The target is 30S ribosomal protein S8.

Target sequence: MRHDILADVLSSLRNADHVGKKETITPASKLAKEILIILQKNEYIGNFELVENRKGNMFKIELFGKINKCGVIKPRFSVKADGYERFERRFLPSSGVGMLIVSTSKGILPFTEAKKLNIGGKLLAFIY

Starting nanobody, numbered sequentially along the chain: QVQLVETGGGLVQTGGSLRLSCKASGRTDLTLLMGWFRQAPGKERDFVAKIITFLPYPTYADSVKGRFTISRDNASNMVYLLMNNLKPEDTAVYYCAAMRSVSRNSNSPEAWSYWGQGTQVTVSS

Predicted starting complex, target first:
Amino acid sequence: MRHDILADVLSSLRNADHVGKKETITPASKLAKEILIILQKNEYIGNFELVENRKGNMFKIELFGKINKCGVIKPRFSVKADGYERFERRFLPSSGVGMLIVSTSKGILPFTEAKKLNIGGKLLAFIY
Amino acid sequence: QVQLVETGGGLVQTGGSLRLSCKASGRTDLTLLMGWFRQAPGKERDFVAKIITFLPYPTYADSVKGRFTISRDNASNMVYLLMNNLKPEDTAVYYCAAMRSVSRNSNSPEAWSYWGQGTQVTVSS
Repeated sequence: MRHDILADVLSSLRNADHVGKKETITPASKLAKEILIILQKNEYIGNFELVENRKGNMFKIELFGKINKCGVIKPRFSVKADGYERFERRFLPSSGVGMLIVSTSKGILPFTEAKKLNIGGKLLAFIY
Repeated sequence: QVQLVETGGGLVQTGGSLRLSCKASGRTDLTLLMGWFRQAPGKERDFVAKIITFLPYPTYADSVKGRFTISRDNASNMVYLLMNNLKPEDTAVYYCAAMRSVSRNSNSPEAWSYWGQGTQVTVSS
């Protein structure tokens, strides 16, 4: 059965961080590394590094206990530049808390940056 | 294993420009961060600029912001440092560096795994 790589990465982060582990290892992918940059910039995770493990490249990711909840958004809802608020209310606990991660024409961004650029996209994930 | 070779150093007048080049070879597919450091005589190796290898987001030391530009050519595994409006205090050996991680302490030279041998930049008055 084919895995959803992003779902696997986010589940690994959530599960390891919840039990107080200092690090976790997840499969590397193009999408995952862009998302990890966003998570690090927003202080949800620490350093991450590319390591070789068995037959593939993996990320070793430092954890701080900063993740309350995260997950993929399925389906990947299309959202217009002025349509983020309803999804913020749906997936995040309150206004200004947490973030939605959006695939846009300018790359993968937090929804607050996509709003500033006045662009829409497809919702990928949430974290708080 | 990554090997880094710098070129483009030399002597330049105050106000002048230089472009440094860093050719990466070997397991360049494993590098996530590349950057430039410099070491003036009698000083420690200082951060100049860095770039994430898969995103176009550079970061600069405050002392070079607005004057220096780091860029990457993914196809050729080249990283460049365009240095404009050079000053005598920019005189140093410039080192290219790389690492497998995206680290919050990457302004510190101790965080970096791979280093070139350096290229001298001398800015005269």

All structures and binding effects here are model predictions, so experiments might show something different.

Carrying Ser103Asn in CDR3, the nanobody is predicted to bind more strongly than the starting design. Ser103 hydrogen-bonds to target Asn47, whereas Asn103 rests against that residue without the bond. The larger amide may fit this polar surface better, though the contacts alone do not explain the gain. This variant becomes the incumbent.

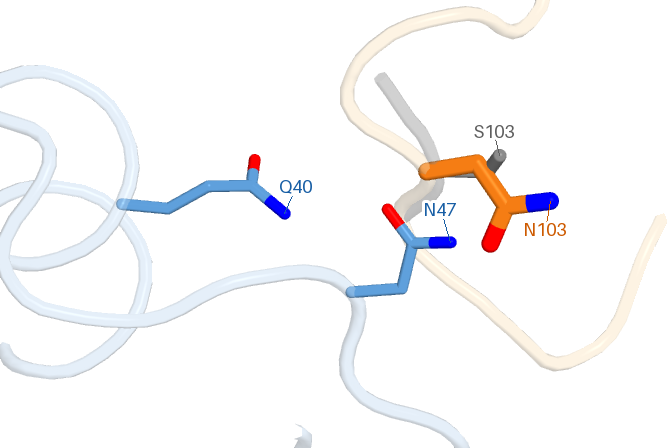
Ser103Asn beside target Gln40 and Asn47, with the old side chain gray, the new one orange and target residues blue. In every panel, a dashed line is a polar contact in that particular model; the text follows the consensus of the predictions, so the two can differ.

For Val102Tyr, the computed consequence is a large loss of binding. Val102 sits against target Ile37 and Phe48, while its backbone hydrogen-bonds to target Gln40 and to the backbone of Phe48. The variant cannot be placed reliably on the target, perhaps because an aromatic ring is too bulky where the two backbones meet. Valine stays.

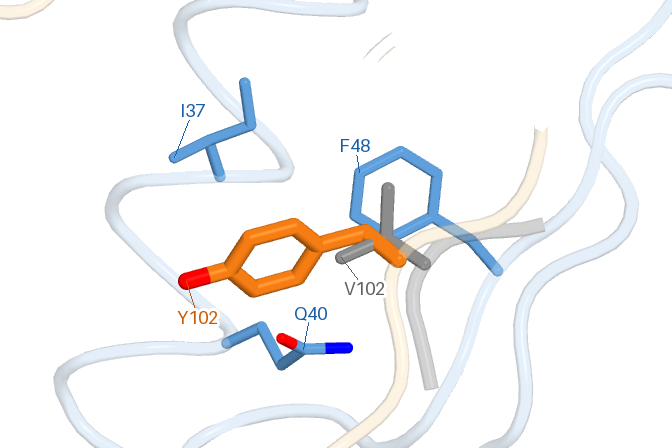
Val102Tyr with target Ile37, Gln40 and Phe48.

With Asn103Ser and Arg104Tyr applied, predicted binding is sharply reduced. In the incumbent, Asn103 touches target Asn47, and Arg104 lies along target Gln40, Gly46 and Phe64 while its backbone bonds to Asn47. The variant yields no dependable complex and is dropped. It undoes the earlier gain and replaces a flexible chain with a rigid ring, so both swaps may contribute.

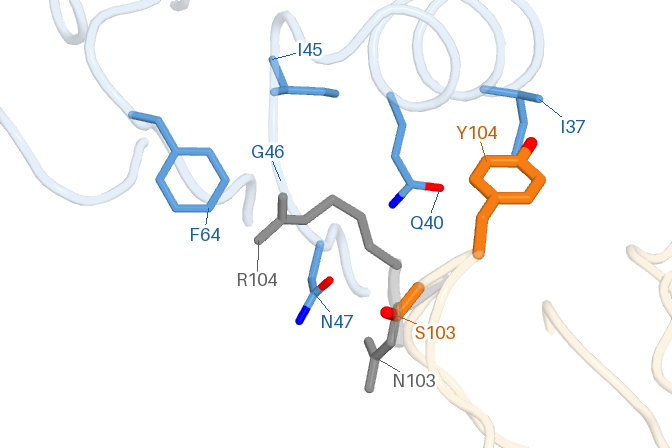
Arg104Tyr and Asn103Ser laid onto the incumbent's pose, near target Gln40, Gly46, Asn47 and Phe64.

The modelled effect of Arg104Leu with Asn105Asp is neutral. Leu104 keeps the contacts with target Gln40, Gly46 and Phe64 and the backbone bond to Asn47, while binder position 105 has no lasting contact before or after. In this pairing, an aliphatic side chain seems able to stand in for arginine. Neither swap is kept.

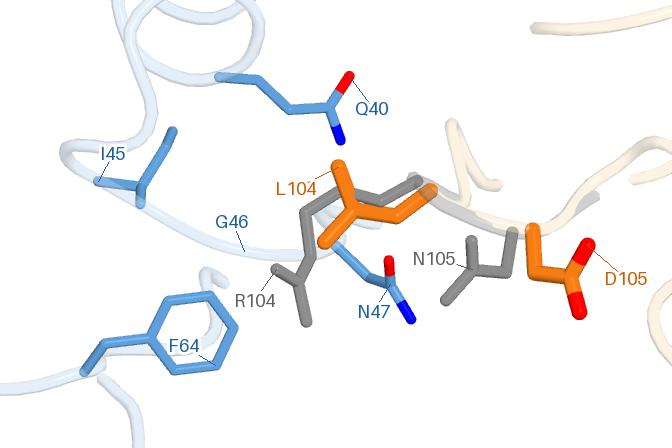
Arg104Leu and Asn105Asp with target Gln40, Gly46, Asn47 and Phe64.

Carrying Leu30Met and Ser101Tyr, the nanobody is expected to bind far more weakly than the incumbent. Leu30 in CDR1 contacts target Leu50 and Glu52, and Ser101 contacts target Glu49, but the placement of their replacements is uncertain. Tyrosine may crowd the target strand, although its effect cannot be separated from that of methionine. Both are discarded.

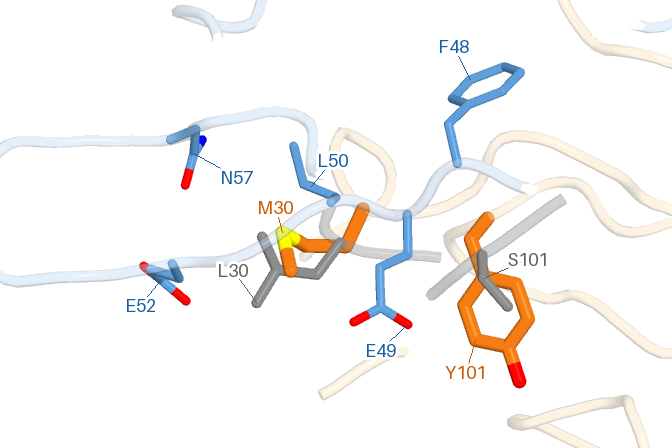
Ser101Tyr and Leu30Met near target Glu49, Leu50 and Glu52.

Ile52Ala, in CDR2, brings a large predicted loss. Ile52 leans on Ile37 of a target helix, and with alanine no trustworthy binding mode emerges. A lone methyl group is probably too short to cover this hydrophobic spot. The incumbent stands.

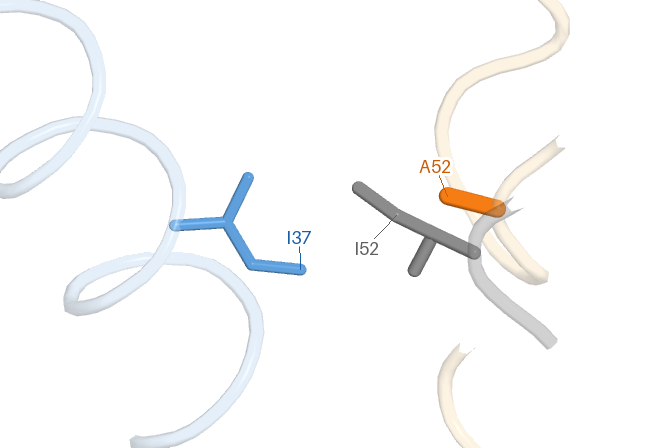
Ile52Ala with target Ile37.

With Ser101Asp applied, computed binding falls steeply. Ser101 lies against target Glu49, so aspartate would put one negative charge beside another, though the variant's geometry is too uncertain to confirm this. Together with the tyrosine variant, the result suggests that a small, neutral residue suits this position. Serine is retained.

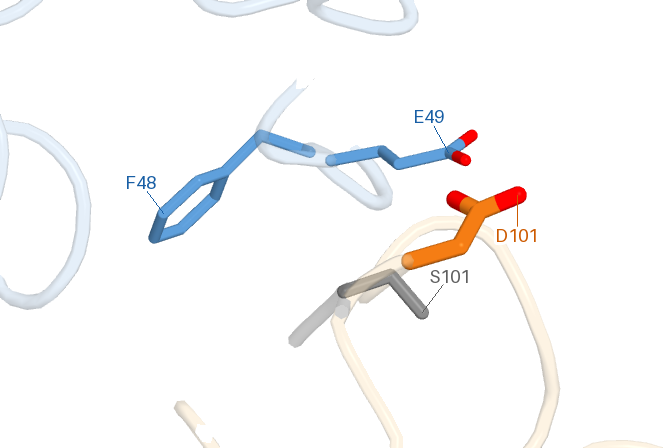
Ser101Asp laid onto the incumbent's pose, beside target Phe48 and Glu49.

The predicted effect of Ile52Leu on binding is positive. Leu52 meets target Ile37, just as isoleucine does. The two are equal in size and both hydrophobic, so the gain plausibly comes from shape, with the branch one carbon farther from the backbone. This variant, holding Leu52 and Asn103, is the new incumbent.

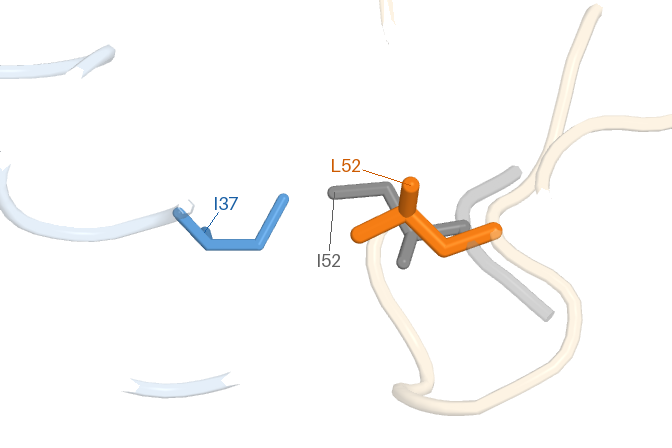
Ile52Leu with target Ile37.

Carrying Leu52Gly and Tyr57Ser, the nanobody is modelled as a much weaker binder. The incumbent's Leu52 and Tyr57 both touch target Ile37, and the variant has no credible docked arrangement. Stripping away that nonpolar cover is the likely cause, and the earlier alanine result suggests that shortening position 52 could be enough. Neither swap goes forward.

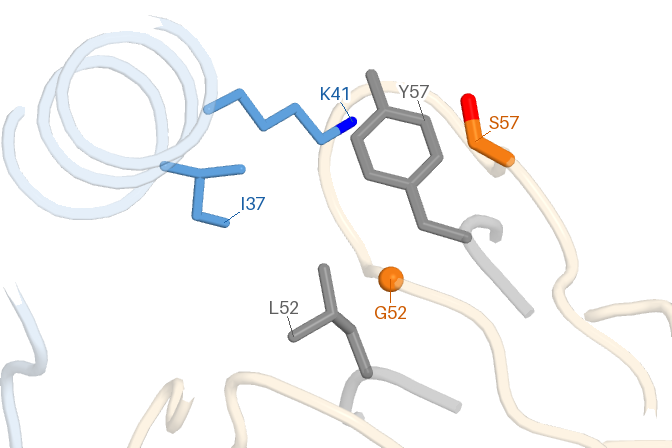
Tyr57Ser and Leu52Gly with target Ile37 and Lys41.

For Arg100Val, the expected consequence is a loss of binding. The bond between this residue's backbone and that of target Leu50 survives, while binder Leu30 loses touch with target Glu52. That lapse need not be the cause, since valine's branched, nonpolar side chain may simply be a poor neighbor for target Glu49. The incumbent is unchanged.

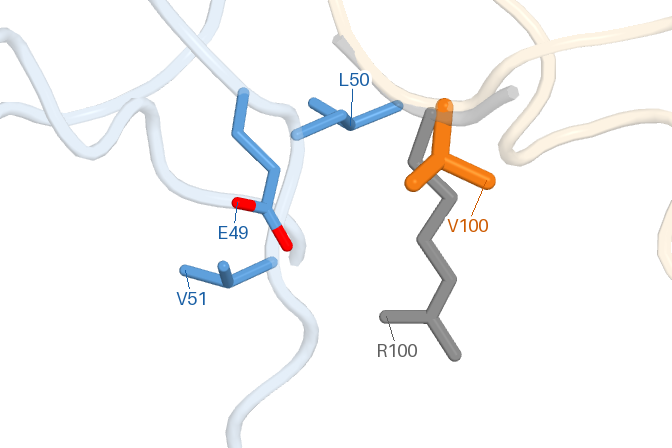
Arg100Val with target Glu49, Leu50 and Val51.

With Leu55Met and Asn103Ile applied, predicted binding is reduced. Met55 keeps leucine's contact with target Glu34 and also reaches Ile37, and Ile103 still touches target Asn47. These contacts do not account for the decline. Losing a polar partner for Asn47 is one possibility, but either swap could be responsible, and both are set aside.

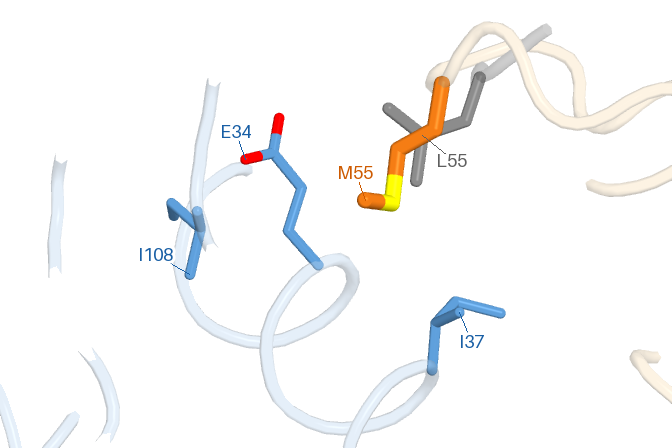
Leu55Met with target Glu34, Ile37 and Ile108.

The computed effect of Val102Leu with Asn103Thr is strongly negative. The incumbent's Val102 fits against target Ile37 and Phe48, and its Asn103 against Asn47, whereas the variant has no well-defined position. Even one extra carbon at 102 may disturb the backbone pairing, in line with the tyrosine result, but threonine could share the blame. The pair is rejected.

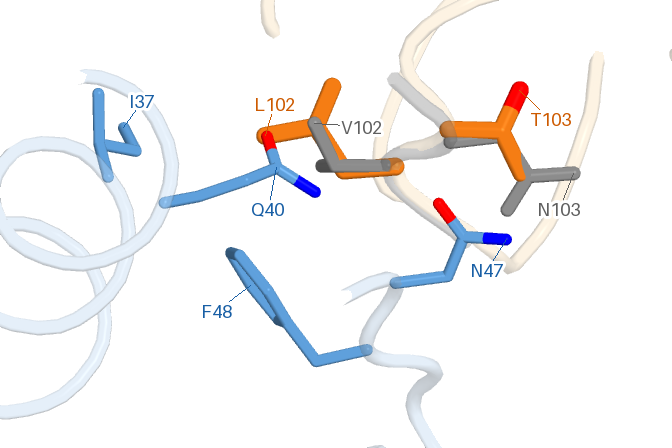
Val102Leu and Asn103Thr with target Ile37, Gln40, Asn47 and Phe48.

Carrying Arg100Ser and Ala111Val, the nanobody is predicted to bind more strongly than the incumbent. Ser100 preserves the backbone bond to target Leu50 and adds a hydrogen bond to target Glu49, whose carboxylate is a natural partner for a hydroxyl. Binder position 111 makes no persistent contact in either form. Binder Leu30 again parts from target Glu52, so that contact appears dispensable. The new bond is a plausible source of the gain, but neither swap is tested alone. Both enter the incumbent.

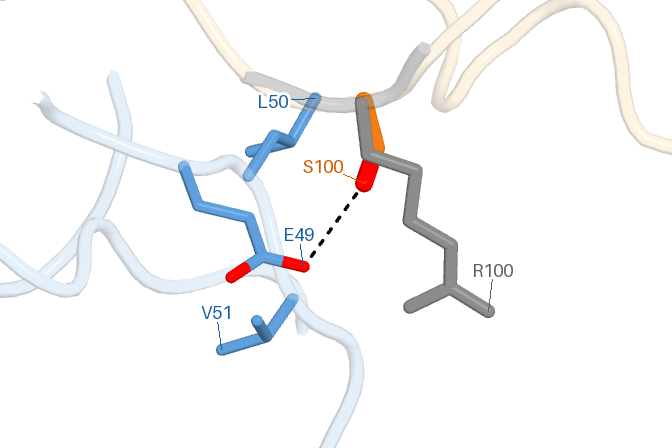
Arg100Ser with target Glu49, Leu50 and Val51.

Arg104Leu on its own brings a large loss in modelled binding. Leu104 gives up arginine's contacts with target Gly46 and Phe64 and the backbone bond to Asn47. It lies instead against target Gln40 and Lys41, its backbone bonded to Gln40, and a new hydrogen bond from binder Asn103 to target Asn47 evidently does not compensate. The same swap is tolerated alongside Asn105Asp in an earlier incumbent, so leucine's ability to hold this site seems to depend on the surrounding sequence. Arginine stays.

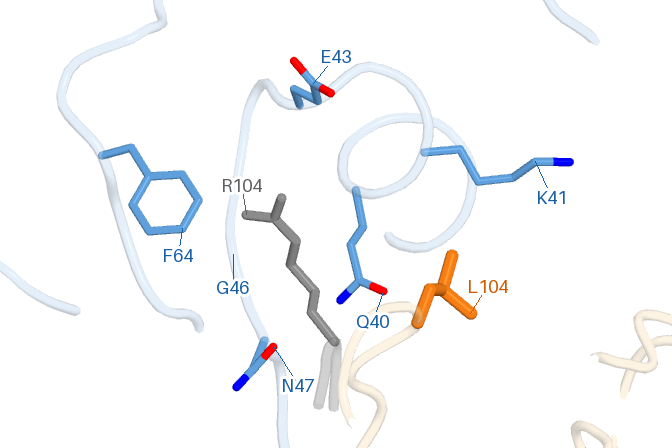
Arg104Leu near target Gln40, Lys41, Gly46, Asn47 and Phe64.

With Ser108Asn applied, binding is expected to be maintained. Neither side chain engages the target consistently, which fits the outcome. Binder Asn103 gains a hydrogen bond to target Asn47 without apparent benefit, and the swap is not adopted.

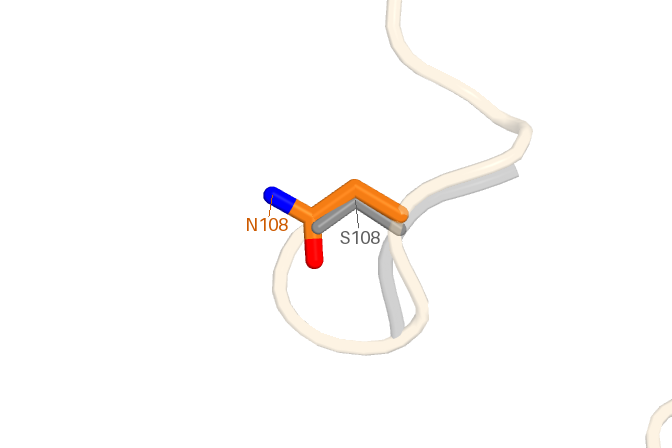
Ser108Asn, with no target residue near enough to draw.

The predicted effect of Tyr57Ile is neutral. Tyr57 touches target Ile37, while Ile57 has no regular partner on the target. The contact may be expendable because binder Leu52, Phe54 and Val102 already surround Ile37. The incumbent keeps its tyrosine.

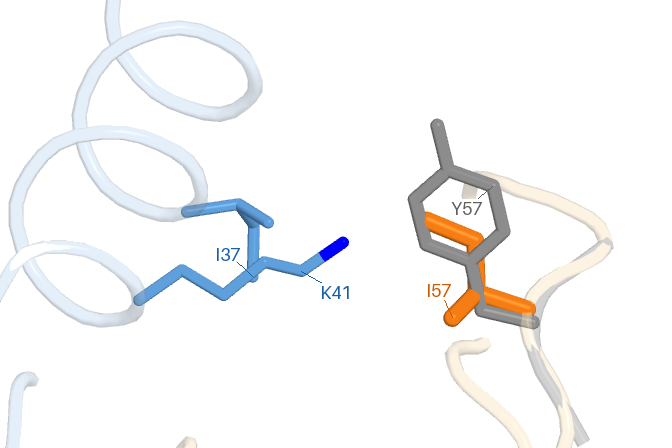
Tyr57Ile with target Ile37 and Lys41.

Carrying Thr31Ile, the nanobody is computed to bind about as well as the incumbent. Although its CDR1 neighbors Leu30 and Leu32 reach the target, position 31 makes no sustained contact as either residue, so the added hydrophobic surface probably goes unused. The swap is left out.

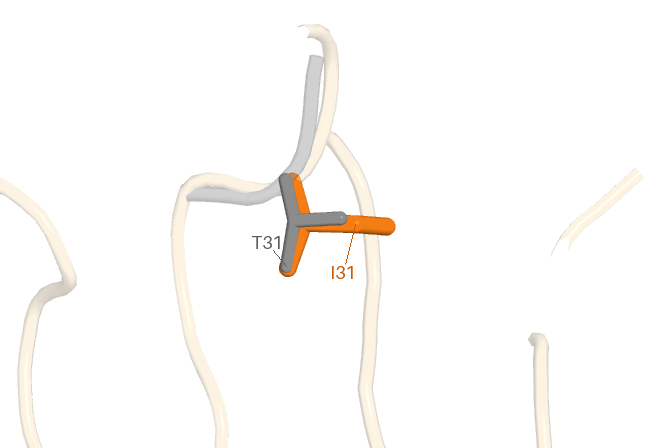
Thr31Ile, with no target residue near enough to draw.

The best design overall carries Ile52Leu, Arg100Ser, Ser103Asn and Ala111Val. It is predicted to bind far better than the starting nanobody, and its interface is modelled with confidence.

Final sequence: QVQLVETGGGLVQTGGSLRLSCKASGRTDLTLLMGWFRQAPGKERDFVAKILTFLPYPTYADSVKGRFTISRDNASNMVYLLMNNLKPEDTAVYYCAAMSSVNRNSNSPEVWSYWGQGTQVTVSS

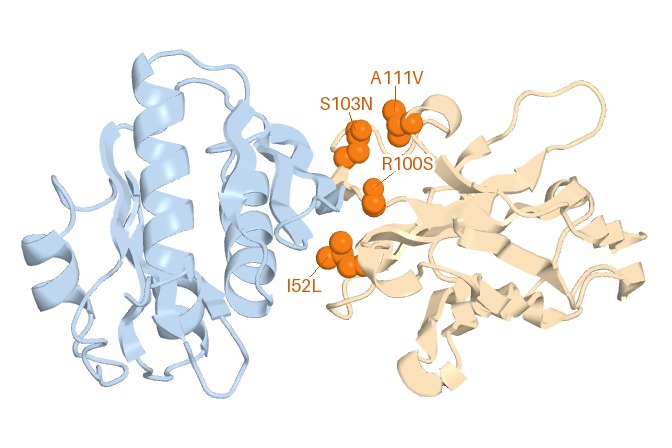
The final complex, with the target pale blue, the binder pale orange and side chains that differ from the start as orange spheres.

Against this target, the predictions favor a CDR3 that runs along the strand from target Gly46 to Leu50, held by backbone hydrogen bonds from binder positions 100, 102 and 104. The preferred binder residues are small, neutral serines at 100 and 101 beside target Glu49, a compact valine at 102 against target Ile37 and Phe48, and asparagine at 103 beside target Asn47. Arginine is the most dependable choice at 104, reaching across target Gln40, Gly46 and Phe64.

They also favor hydrophobic cover for target Ile37, with leucine the best of the residues tried at binder position 52. Binder Phe54 and Leu55 meet the same helix, Leu30 and Leu32 cover target Leu50, and binder Arg27 forms a salt bridge with target Glu52, though none of these is tested singly. Binder positions 31, 57 and 108 each tolerate the single swap tried, without gain. The changes to avoid are shrinking 52, enlarging 102, and placing valine at 100, an acid or possibly a bulky ring at 101, or leucine at 104 as a lone swap.